# Side-chain replacements in a nanobody designed against a Candidatus Falkowbacteria endonuclease

The target, an endonuclease from Candidatus Falkowbacteria: MTERQNLGQRGEMLAKKYLQKNNYKIIATNYRIKRQEIDIIAKYKAKIIFVEVKTRVISVASQEENPLTARQTNNLKLAALSYCHENKISLETVQLDLIIILADTKKNLAELKHYRDIF

The starting nanobody, numbered sequentially along its chain: QVQLQESGGGLVQAGGSLRLSCAASGTDFSEKIMGWYRQAPGKEREFVAAIISSGRAVYADSVKGRFTISRDNAKNTVYLQMNSLKPEDTAVYYCAVLNYGGYDDDDYDYWGQGTQVTVSS

The two are predicted to dock like this:
Amino acid sequence: MTERQNLGQRGEMLAKKYLQKNNYKIIATNYRIKRQEIDIIAKYKAKIIFVEVKTRVISVASQEENPLTARQTNNLKLAALSYCHENKISLETVQLDLIIILADTKKNLAELKHYRDIF
Amino acid sequence: QVQLQESGGGLVQAGGSLRLSCAASGTDFSEKIMGWYRQAPGKEREFVAAIISSGRAVYADSVKGRFTISRDNAKNTVYLQMNSLKPEDTAVYYCAVLNYGGYDDDDYDYWGQGTQVTVSS
Repeated sequence: MTERQNLGQRGEMLAKKYLQKNNYKIIATNYRIKRQEIDIIAKYKAKIIFVEVKTRVISVASQEENPLTARQTNNLKLAALSYCHENKISLETVQLDLIIILADTKKNLAELKHYRDIF
Repeated sequence: QVQLQESGGGLVQAGGSLRLSCAASGTDFSEKIMGWYRQAPGKEREFVAAIISSGRAVYADSVKGRFTISRDNAKNTVYLQMNSLKPEDTAVYYCAVLNYGGYDDDDYDYWGQGTQVTVSS
């Protein structure tokens, strides 16, 4: 497992703990639907929340956000449609969120930003 | 054998409308997601829209509000109504059957031959 993959797994674990702390119920993590993977599926009130997690290391050269590409966004929409079909739930109850983890590995610190309903 | 036959492409002026059709045969499509993709010259193929058997649909942001996907389950046919067409919509449009949900280990999609849509200024 590469250093980047280890950092990504740590970021997903932090995102999961953040969601649980904020009264989200985790339904699944790394949920696989054919060629797509949803990082976290959670329930919050009456909604099913599909969460994509992006982890970045803070660097001197850049601190810009790297938002999802159109391709990544469309793949998540298709995965959401597939999940709704398989589980017989309404697409109206589904929300797609983005969590960005900004890691400062020197200080062993991380900042979390949660962007709701971004799709 | 799975067969997908697109029709309805052509040349249209900007602001105009076209309706694409795709007839599917050769297997049971009741548990399949059907959709449309497109590819402009020199670009990668991109997602346009998809629909499940219940009629629930998702759209790429670039076409949302202008395109409508629909499905006739009795005819195993999927449609794409394209309104307010722009020159940027010019592409070969491909019908697809997306194989989601547990059939076997292989996750193969089926694609049609494509139909050309050309939107002139």

All structures and outcomes here come from computational prediction, not from laboratory measurement.

## Candidate 1: Ile33Gln

Predicted binding for the Ile33Gln variant fell below that of the reference, the best design so far, which here was the starting nanobody. The binder's Ile33, in CDR1, had rested against Ser82 in a target helix. With glutamine, the complex could not be placed reliably. A flexible, polar side chain probably filled that space less well than branched, nonpolar isoleucine, which was kept.

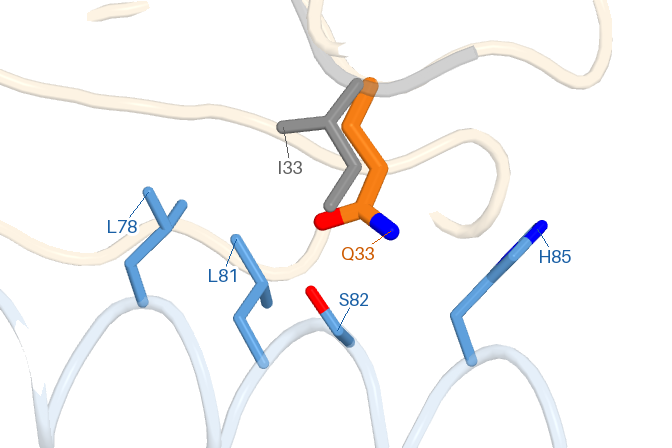
Ile33Gln overlaid on the earlier pose near target Leu78, Leu81, Ser82 and His85, with the old side chain gray, the new one orange and target residues blue. Only one of the repeated predictions is pictured each time, with dashes for its possible hydrogen bonds; the discussion ignores those that don't recur across predictions.

## Candidate 2: Asn99Tyr + Tyr103Asp

With Asn99Tyr + Tyr103Asp in place, the binder was predicted to outperform the reference by a wide margin. Both positions lie in CDR3. Asn99 had only grazed the target's Lys34, whereas Tyr99 lay against both Lys34 and Arg35 in a target loop. An aromatic ring suits such neighbors, offering a broad face to their long aliphatic stems. Position 103 made no lasting target contact as either residue.

Elsewhere, the binder's Glu31 gained a backbone hydrogen bond to target His85, and its Tyr100 lost its packing against target Leu78 and Ser82. The contacts pointed toward Tyr99, but this candidate alone could not divide the credit. Both replacements entered the new reference.

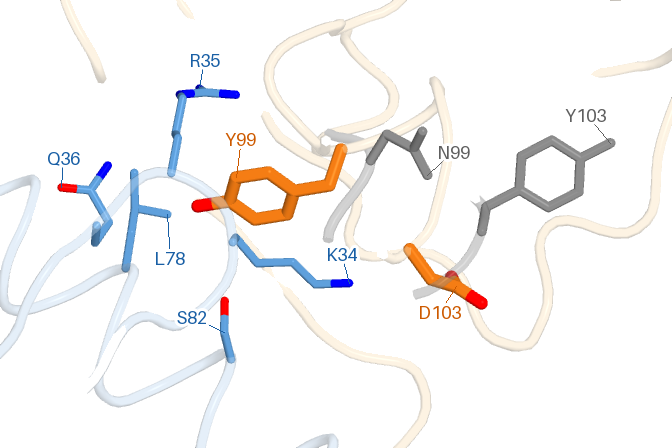
Asn99Tyr + Tyr103Asp, shown with target Lys34, Arg35, Gln36, Leu78 and Ser82.

## Candidate 3: Val58Met

In models of the complex, the Val58Met variant bound far less favorably than the reference. Val58, in CDR2, had sat against the target's helical Lys77 and Leu81, and methionine left the binding geometry uncertain. Since both side chains are hydrophobic, the compact shape of valine seemed to matter. It stayed.

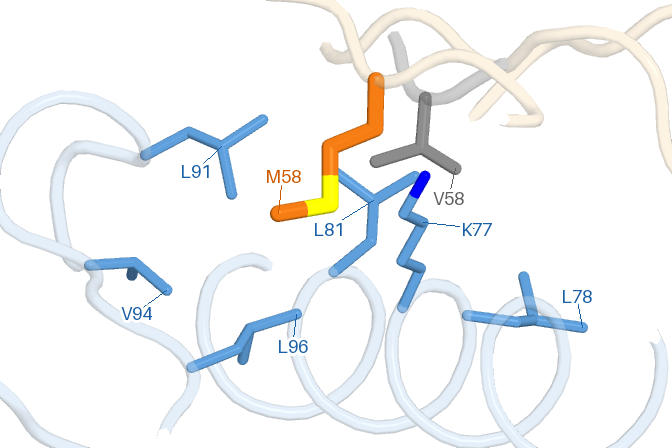
Val58Met beside target Lys77, Leu78, Leu81 and Leu91.

## Candidate 4: Ile33Ala + Ala57Met

The Ile33Ala + Ala57Met variant was predicted to associate with the target much less readily than the reference. Alanine removed most of the side chain that had met target Ser82. Methionine added bulk in CDR2, where Ala57 had just brushed target Leu81 and Leu91. No dependable arrangement emerged, and a cavity, crowding or both could have been responsible. Neither replacement was kept.

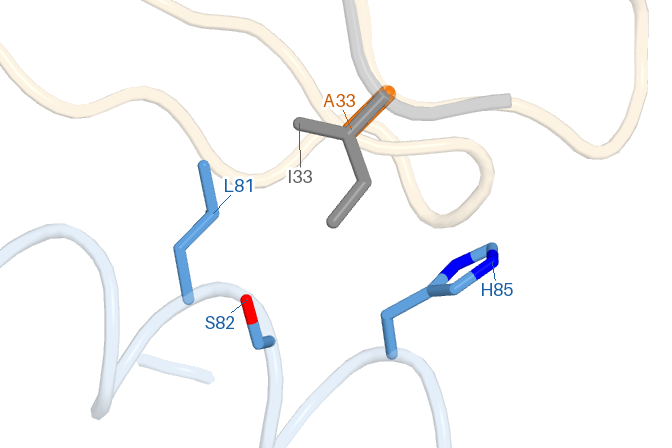
Ile33Ala superimposed on the earlier pose, with target Leu81, Ser82 and His85.

## Candidate 5: Ile52Leu + Tyr99Thr

For Ile52Leu + Tyr99Thr, the computed result was a large loss in binding relative to the reference. Ile52, in CDR2, had nestled against target Leu81 and His85, and leucine kept its volume but moved the branch point. Threonine removed the ring that had covered target Lys34 and Arg35. The model did not settle on an interface, and with both patches altered, neither change could be singled out. Both were discarded.

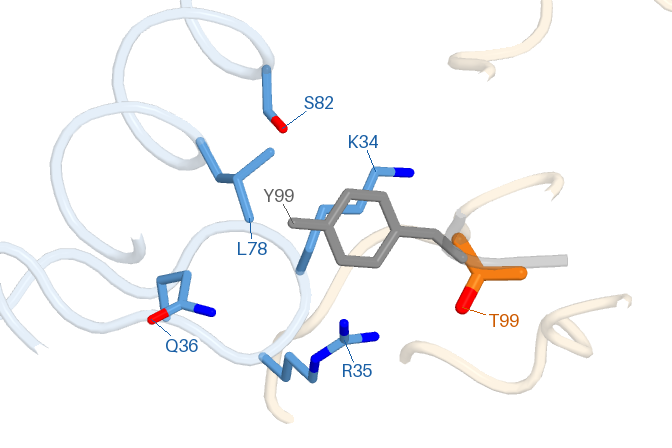
Tyr99Thr laid onto the earlier pose near target Lys34, Arg35 and Gln36.

## Candidate 6: Val58Thr + Asp106Gly

Carrying Val58Thr + Asp106Gly, the binder was expected to fall far short of the reference. Threonine resembles valine in shape, but puts a hydroxyl in place of a methyl where the binder had met target Lys77 and Leu81. Asp106 had no persistent target contact, although glycine could have loosened CDR3. The docking became unreliable, possibly for either reason, and the pair was dropped.

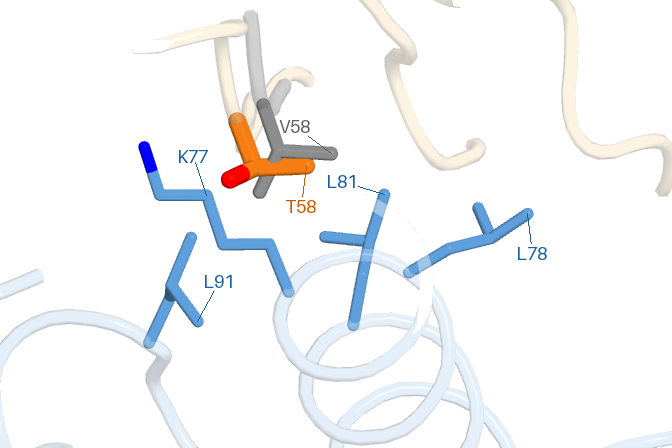
Val58Thr with target Lys77, Leu78, Leu81 and Leu91.

## Candidate 7: Leu98Lys

As modelled, the Leu98Lys variant bound much less favorably than the reference. Leu98, near the base of CDR3, had made only glancing contact with target Leu78, yet lysine left no well-defined complex. So light a contact did not explain the loss. Leucine, which was retained, may have helped to support the loop itself.

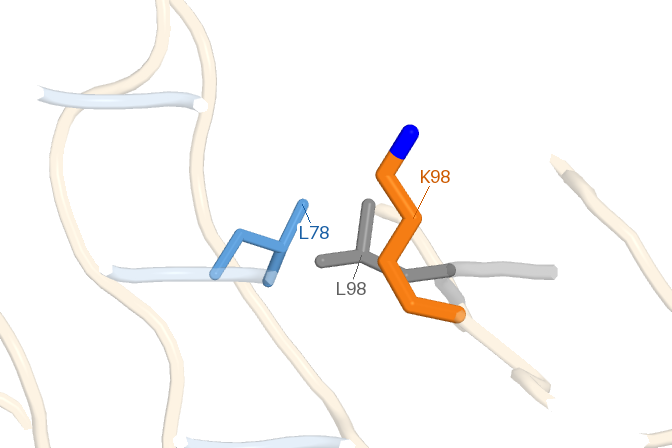
Leu98Lys next to target Leu78.

## Candidate 8: Tyr99Asn

The Tyr99Asn variant was predicted to engage the target far less readily than the reference. It restored the original asparagine while keeping Asp103, and the packing against target Lys34 and Arg35 gave way to an uncertain pose. This isolated position 99 and showed that Asp103 could not sustain the earlier gain without the tyrosine. Asparagine presumably offered too little surface to those long side chains, so Tyr99 remained.

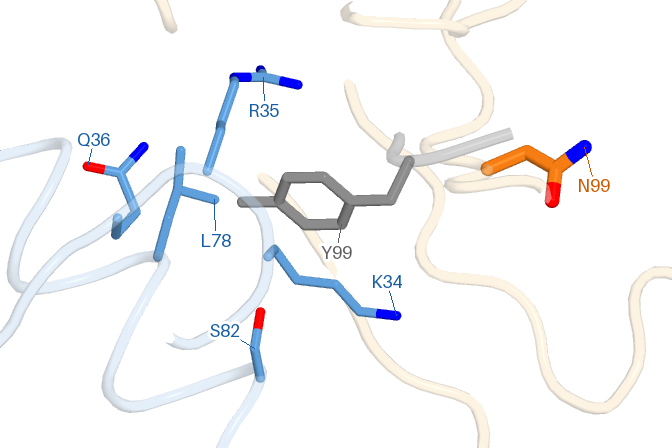
Tyr99Asn overlaid on the earlier pose, with target Lys34, Arg35 and Gln36.

## Candidate 9: Asp109Glu

Modelled binding for Asp109Glu came out far below that of the reference. Asp109, in CDR3, had formed a salt bridge with the target's Arg35. Glutamate preserved the charge but added a methylene group, and the binder could no longer be positioned with confidence. The bridge or the surrounding loop apparently depended on the shorter reach of aspartate, which was kept.

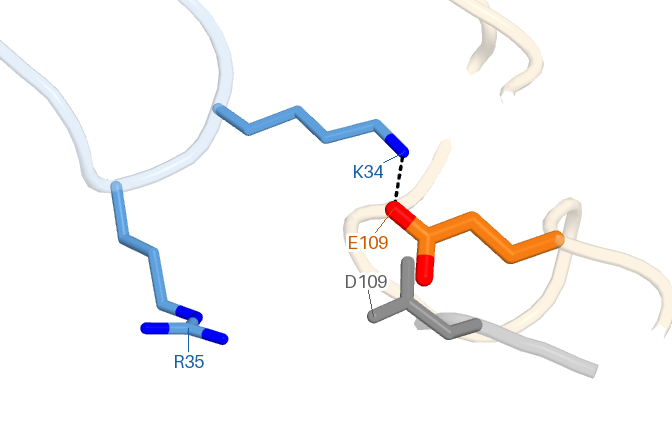
Asp109Glu alongside target Lys34 and Arg35.

## Candidate 10: Ala57Met

With Ala57Met alone, the binder was predicted to underperform the reference badly. Alanine's light touch on target Leu81 and Leu91 was replaced by an unresolved interface, suggesting little room for a larger residue. This replacement was therefore enough to account for the loss in candidate 4, leaving the effect of Ile33Ala unknown. It was not adopted.

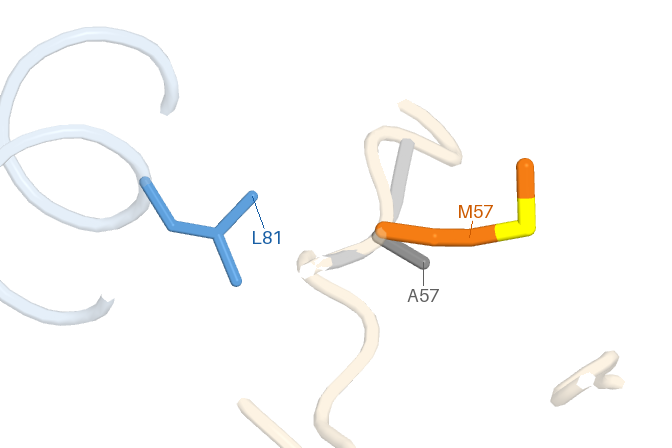
Ala57Met placed on the earlier pose beside target Leu81.

## Candidate 11: Ala57Tyr

In the computed complex, the Ala57Tyr variant bound far less favorably than the reference. A ring near target Leu81 and Leu91 might have extended alanine's marginal contact, but it yielded no trustworthy pose. Flexible methionine and rigid tyrosine had now fared alike, making size the likeliest shared problem. Ala57 stayed.

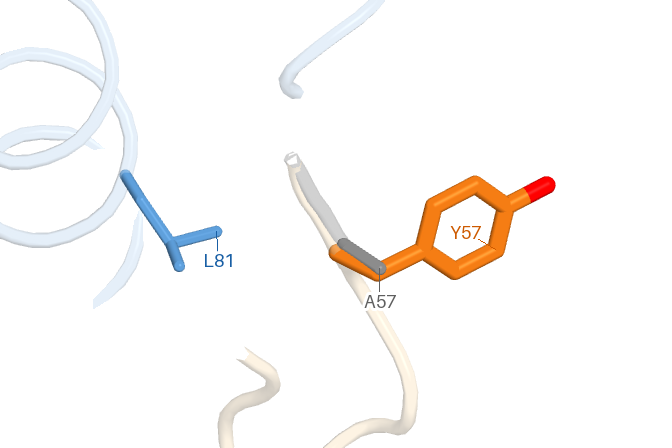
Ala57Tyr near target Leu81.

## Candidate 12: Ile33Asn + Ile52Leu

The Ile33Asn + Ile52Leu variant was expected to associate much less readily than the reference. The two isoleucines had covered adjoining helical surface on the target, Ile33 at Ser82 and Ile52 at Leu81 and His85. Making the first polar and reshaping the second left the binder's placement in doubt. As in candidate 5, Ile52Leu had a partner, so its own cost could not be read. Both isoleucines were retained.

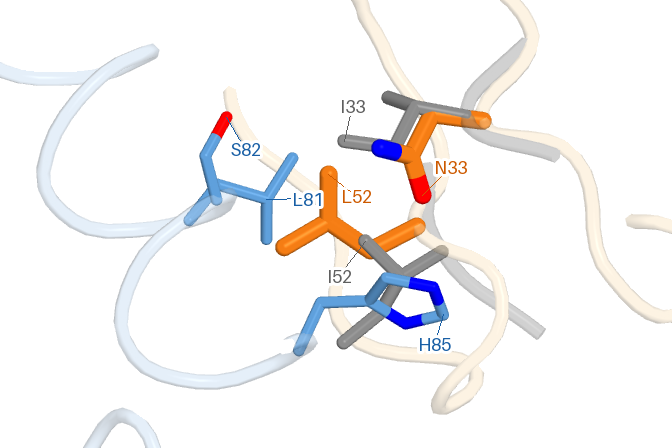
Ile33Asn + Ile52Leu superimposed on the earlier pose, with target Leu81, Ser82 and His85.

## Candidate 13: Leu98Met

For Leu98Met, the prediction was a steep decline in binding from the reference. Methionine is neutral and close to leucine in size, yet the faint contact with target Leu78 again gave way to an ill-defined complex. Charge alone was thus an unlikely explanation for the lysine result. Both substitutes are unbranched, so leucine's shape may have mattered, though the contacts did not show how. Leu98 was kept.

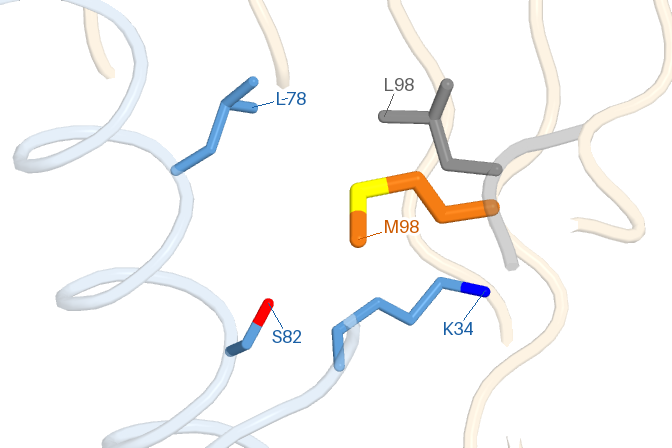
Leu98Met with target Lys34, Leu78 and Ser82.

## Candidate 14: Ile33Val

With Ile33Val in place, the binder was predicted to trail the reference by a long way. Valine keeps the branching and nonpolar character of isoleucine and lacks just one carbon. Even so, the contact with target Ser82 was not recovered in any reliable pose. The site seemed to need the full reach of isoleucine, which remained.

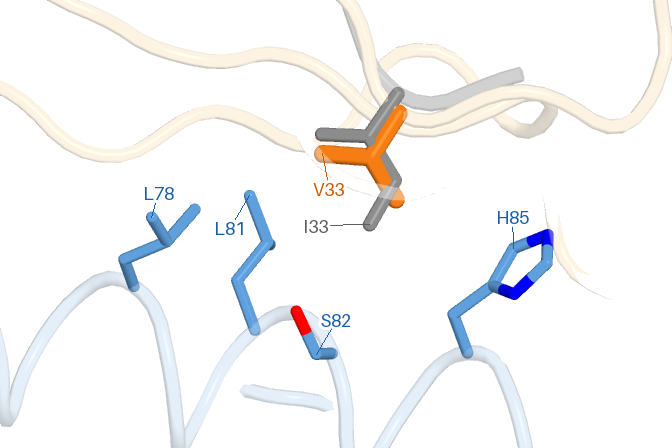
Ile33Val among target Leu78, Leu81, Ser82 and His85.

## Candidate 15: Ile33Arg

The Ile33Arg variant bound far less favorably than the reference in the models. Arginine brought length and positive charge to the spot against target Ser82, and no convincing complex resulted. Smaller, larger and more polar residues had all accompanied losses here, consistent with a snug, nonpolar fit. Ile33 was again retained.

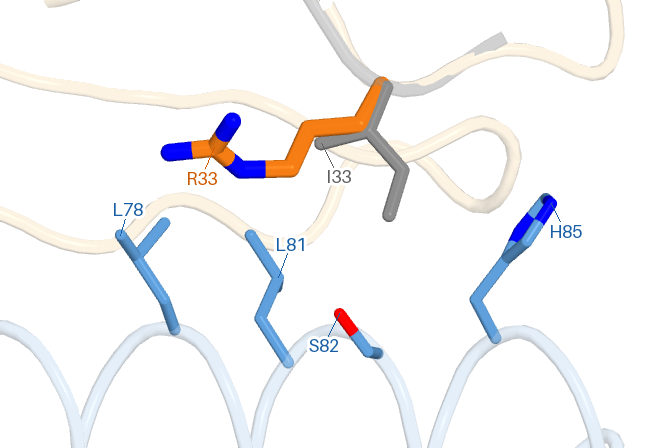
Ile33Arg laid onto the earlier pose near target Leu78, Leu81, Ser82 and His85.

## Candidate 16: Arg56Ser

The Arg56Ser variant was predicted to associate with the target much more readily than the reference. Arg56, in CDR2, had formed a salt bridge with target Glu92. Serine gave that up and instead tucked against the neighboring Leu91. An exposed salt bridge can contribute little once desolvation and the ordering of a long side chain are paid for, and the small residue may have let CDR2 sit more comfortably. Ser56 joined Tyr99 and Asp103 in the new reference.

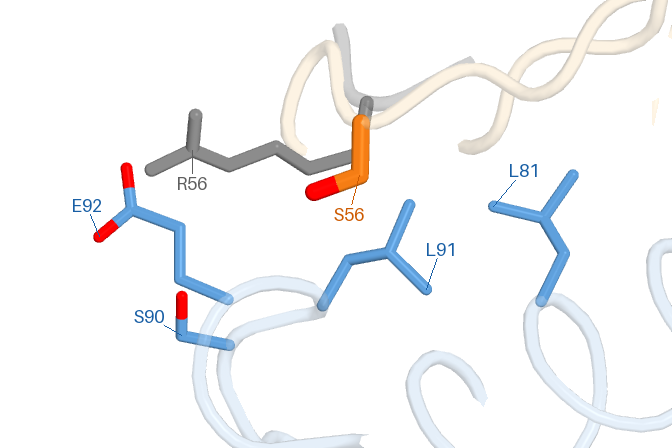
Arg56Ser with target Leu81, Ser90, Leu91 and Glu92.

## Candidate 17: Ala50Val + Asp107Phe

Computed binding for Ala50Val + Asp107Phe showed a large loss against the reference. Ala50, in CDR2, had lightly touched target Leu78 and Leu81, while Asp107, in CDR3, had skimmed target Lys34 and Arg35. With both enlarged, the model offered no firm placement. Valine may have crowded the helix, or phenylalanine may have sacrificed a useful negative charge near the basic loop. The effects could not be separated, and neither replacement was kept.

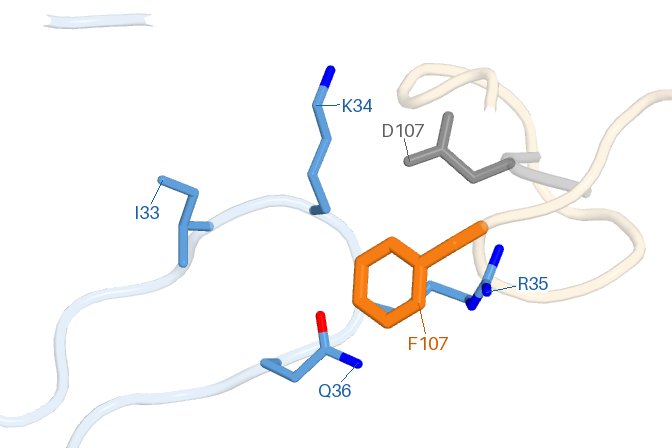
Asp107Phe overlaid on the earlier pose, with target Ile33, Lys34, Arg35 and Gln36.

## The resulting design

The best design overall was candidate 16, carrying Arg56Ser + Asn99Tyr + Tyr103Asp. It had a confidently modelled interface and was predicted to bind far better than the starting nanobody.

Its sequence: QVQLQESGGGLVQAGGSLRLSCAASGTDFSEKIMGWYRQAPGKEREFVAAIISSGSAVYADSVKGRFTISRDNAKNTVYLQMNSLKPEDTAVYYCAVLYYGGDDDDDYDYWGQGTQVTVSS

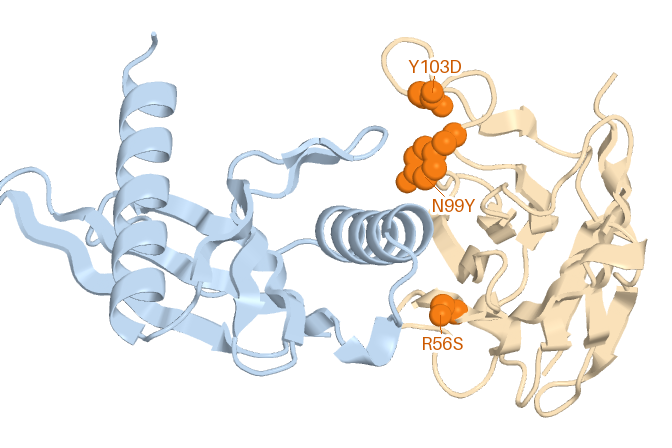
The whole final complex, with the target pale blue, the binder pale orange and the side chains that differ from the start as orange spheres.

## What the predictions favored for this target

Along the target's helical face, the predictions favored compact, closely fitted nonpolar residues. The binder's Ile33 met Ser82 and His85, its Ile52 met Leu81, Cys84 and His85, and its Val58 met Lys77 and Leu81. Small residues did best beside them, with Ser56 against target Leu91 and alanine at binder position 57.

At the target's basic loop, the models preferred an aromatic ring and a short acid. The binder's Tyr99 lay across Lys34 and Arg35 and, in the final design, hydrogen-bonded to Gln36, while its Asp109 paired with Arg35.

Other contacts supported the interface but were never varied. The binder's Glu44 and Asp61 formed salt bridges with target Arg71 and Lys77, respectively, and its Phe47 rested on target Asn74 and Leu78. Backbone hydrogen bonds linked binder Glu31 to target His85 and binder Tyr59 to target Lys77.

The predictions argued against bulk at binder position 57, against returning to arginine at 56 despite its salt bridge, and against losing the ring at 99. They also disfavored the seemingly conservative Ile33Val, Val58Met, Leu98Met and Asp109Glu, suggesting that this target asks for side chains of a particular length and shape as well as suitable chemistry.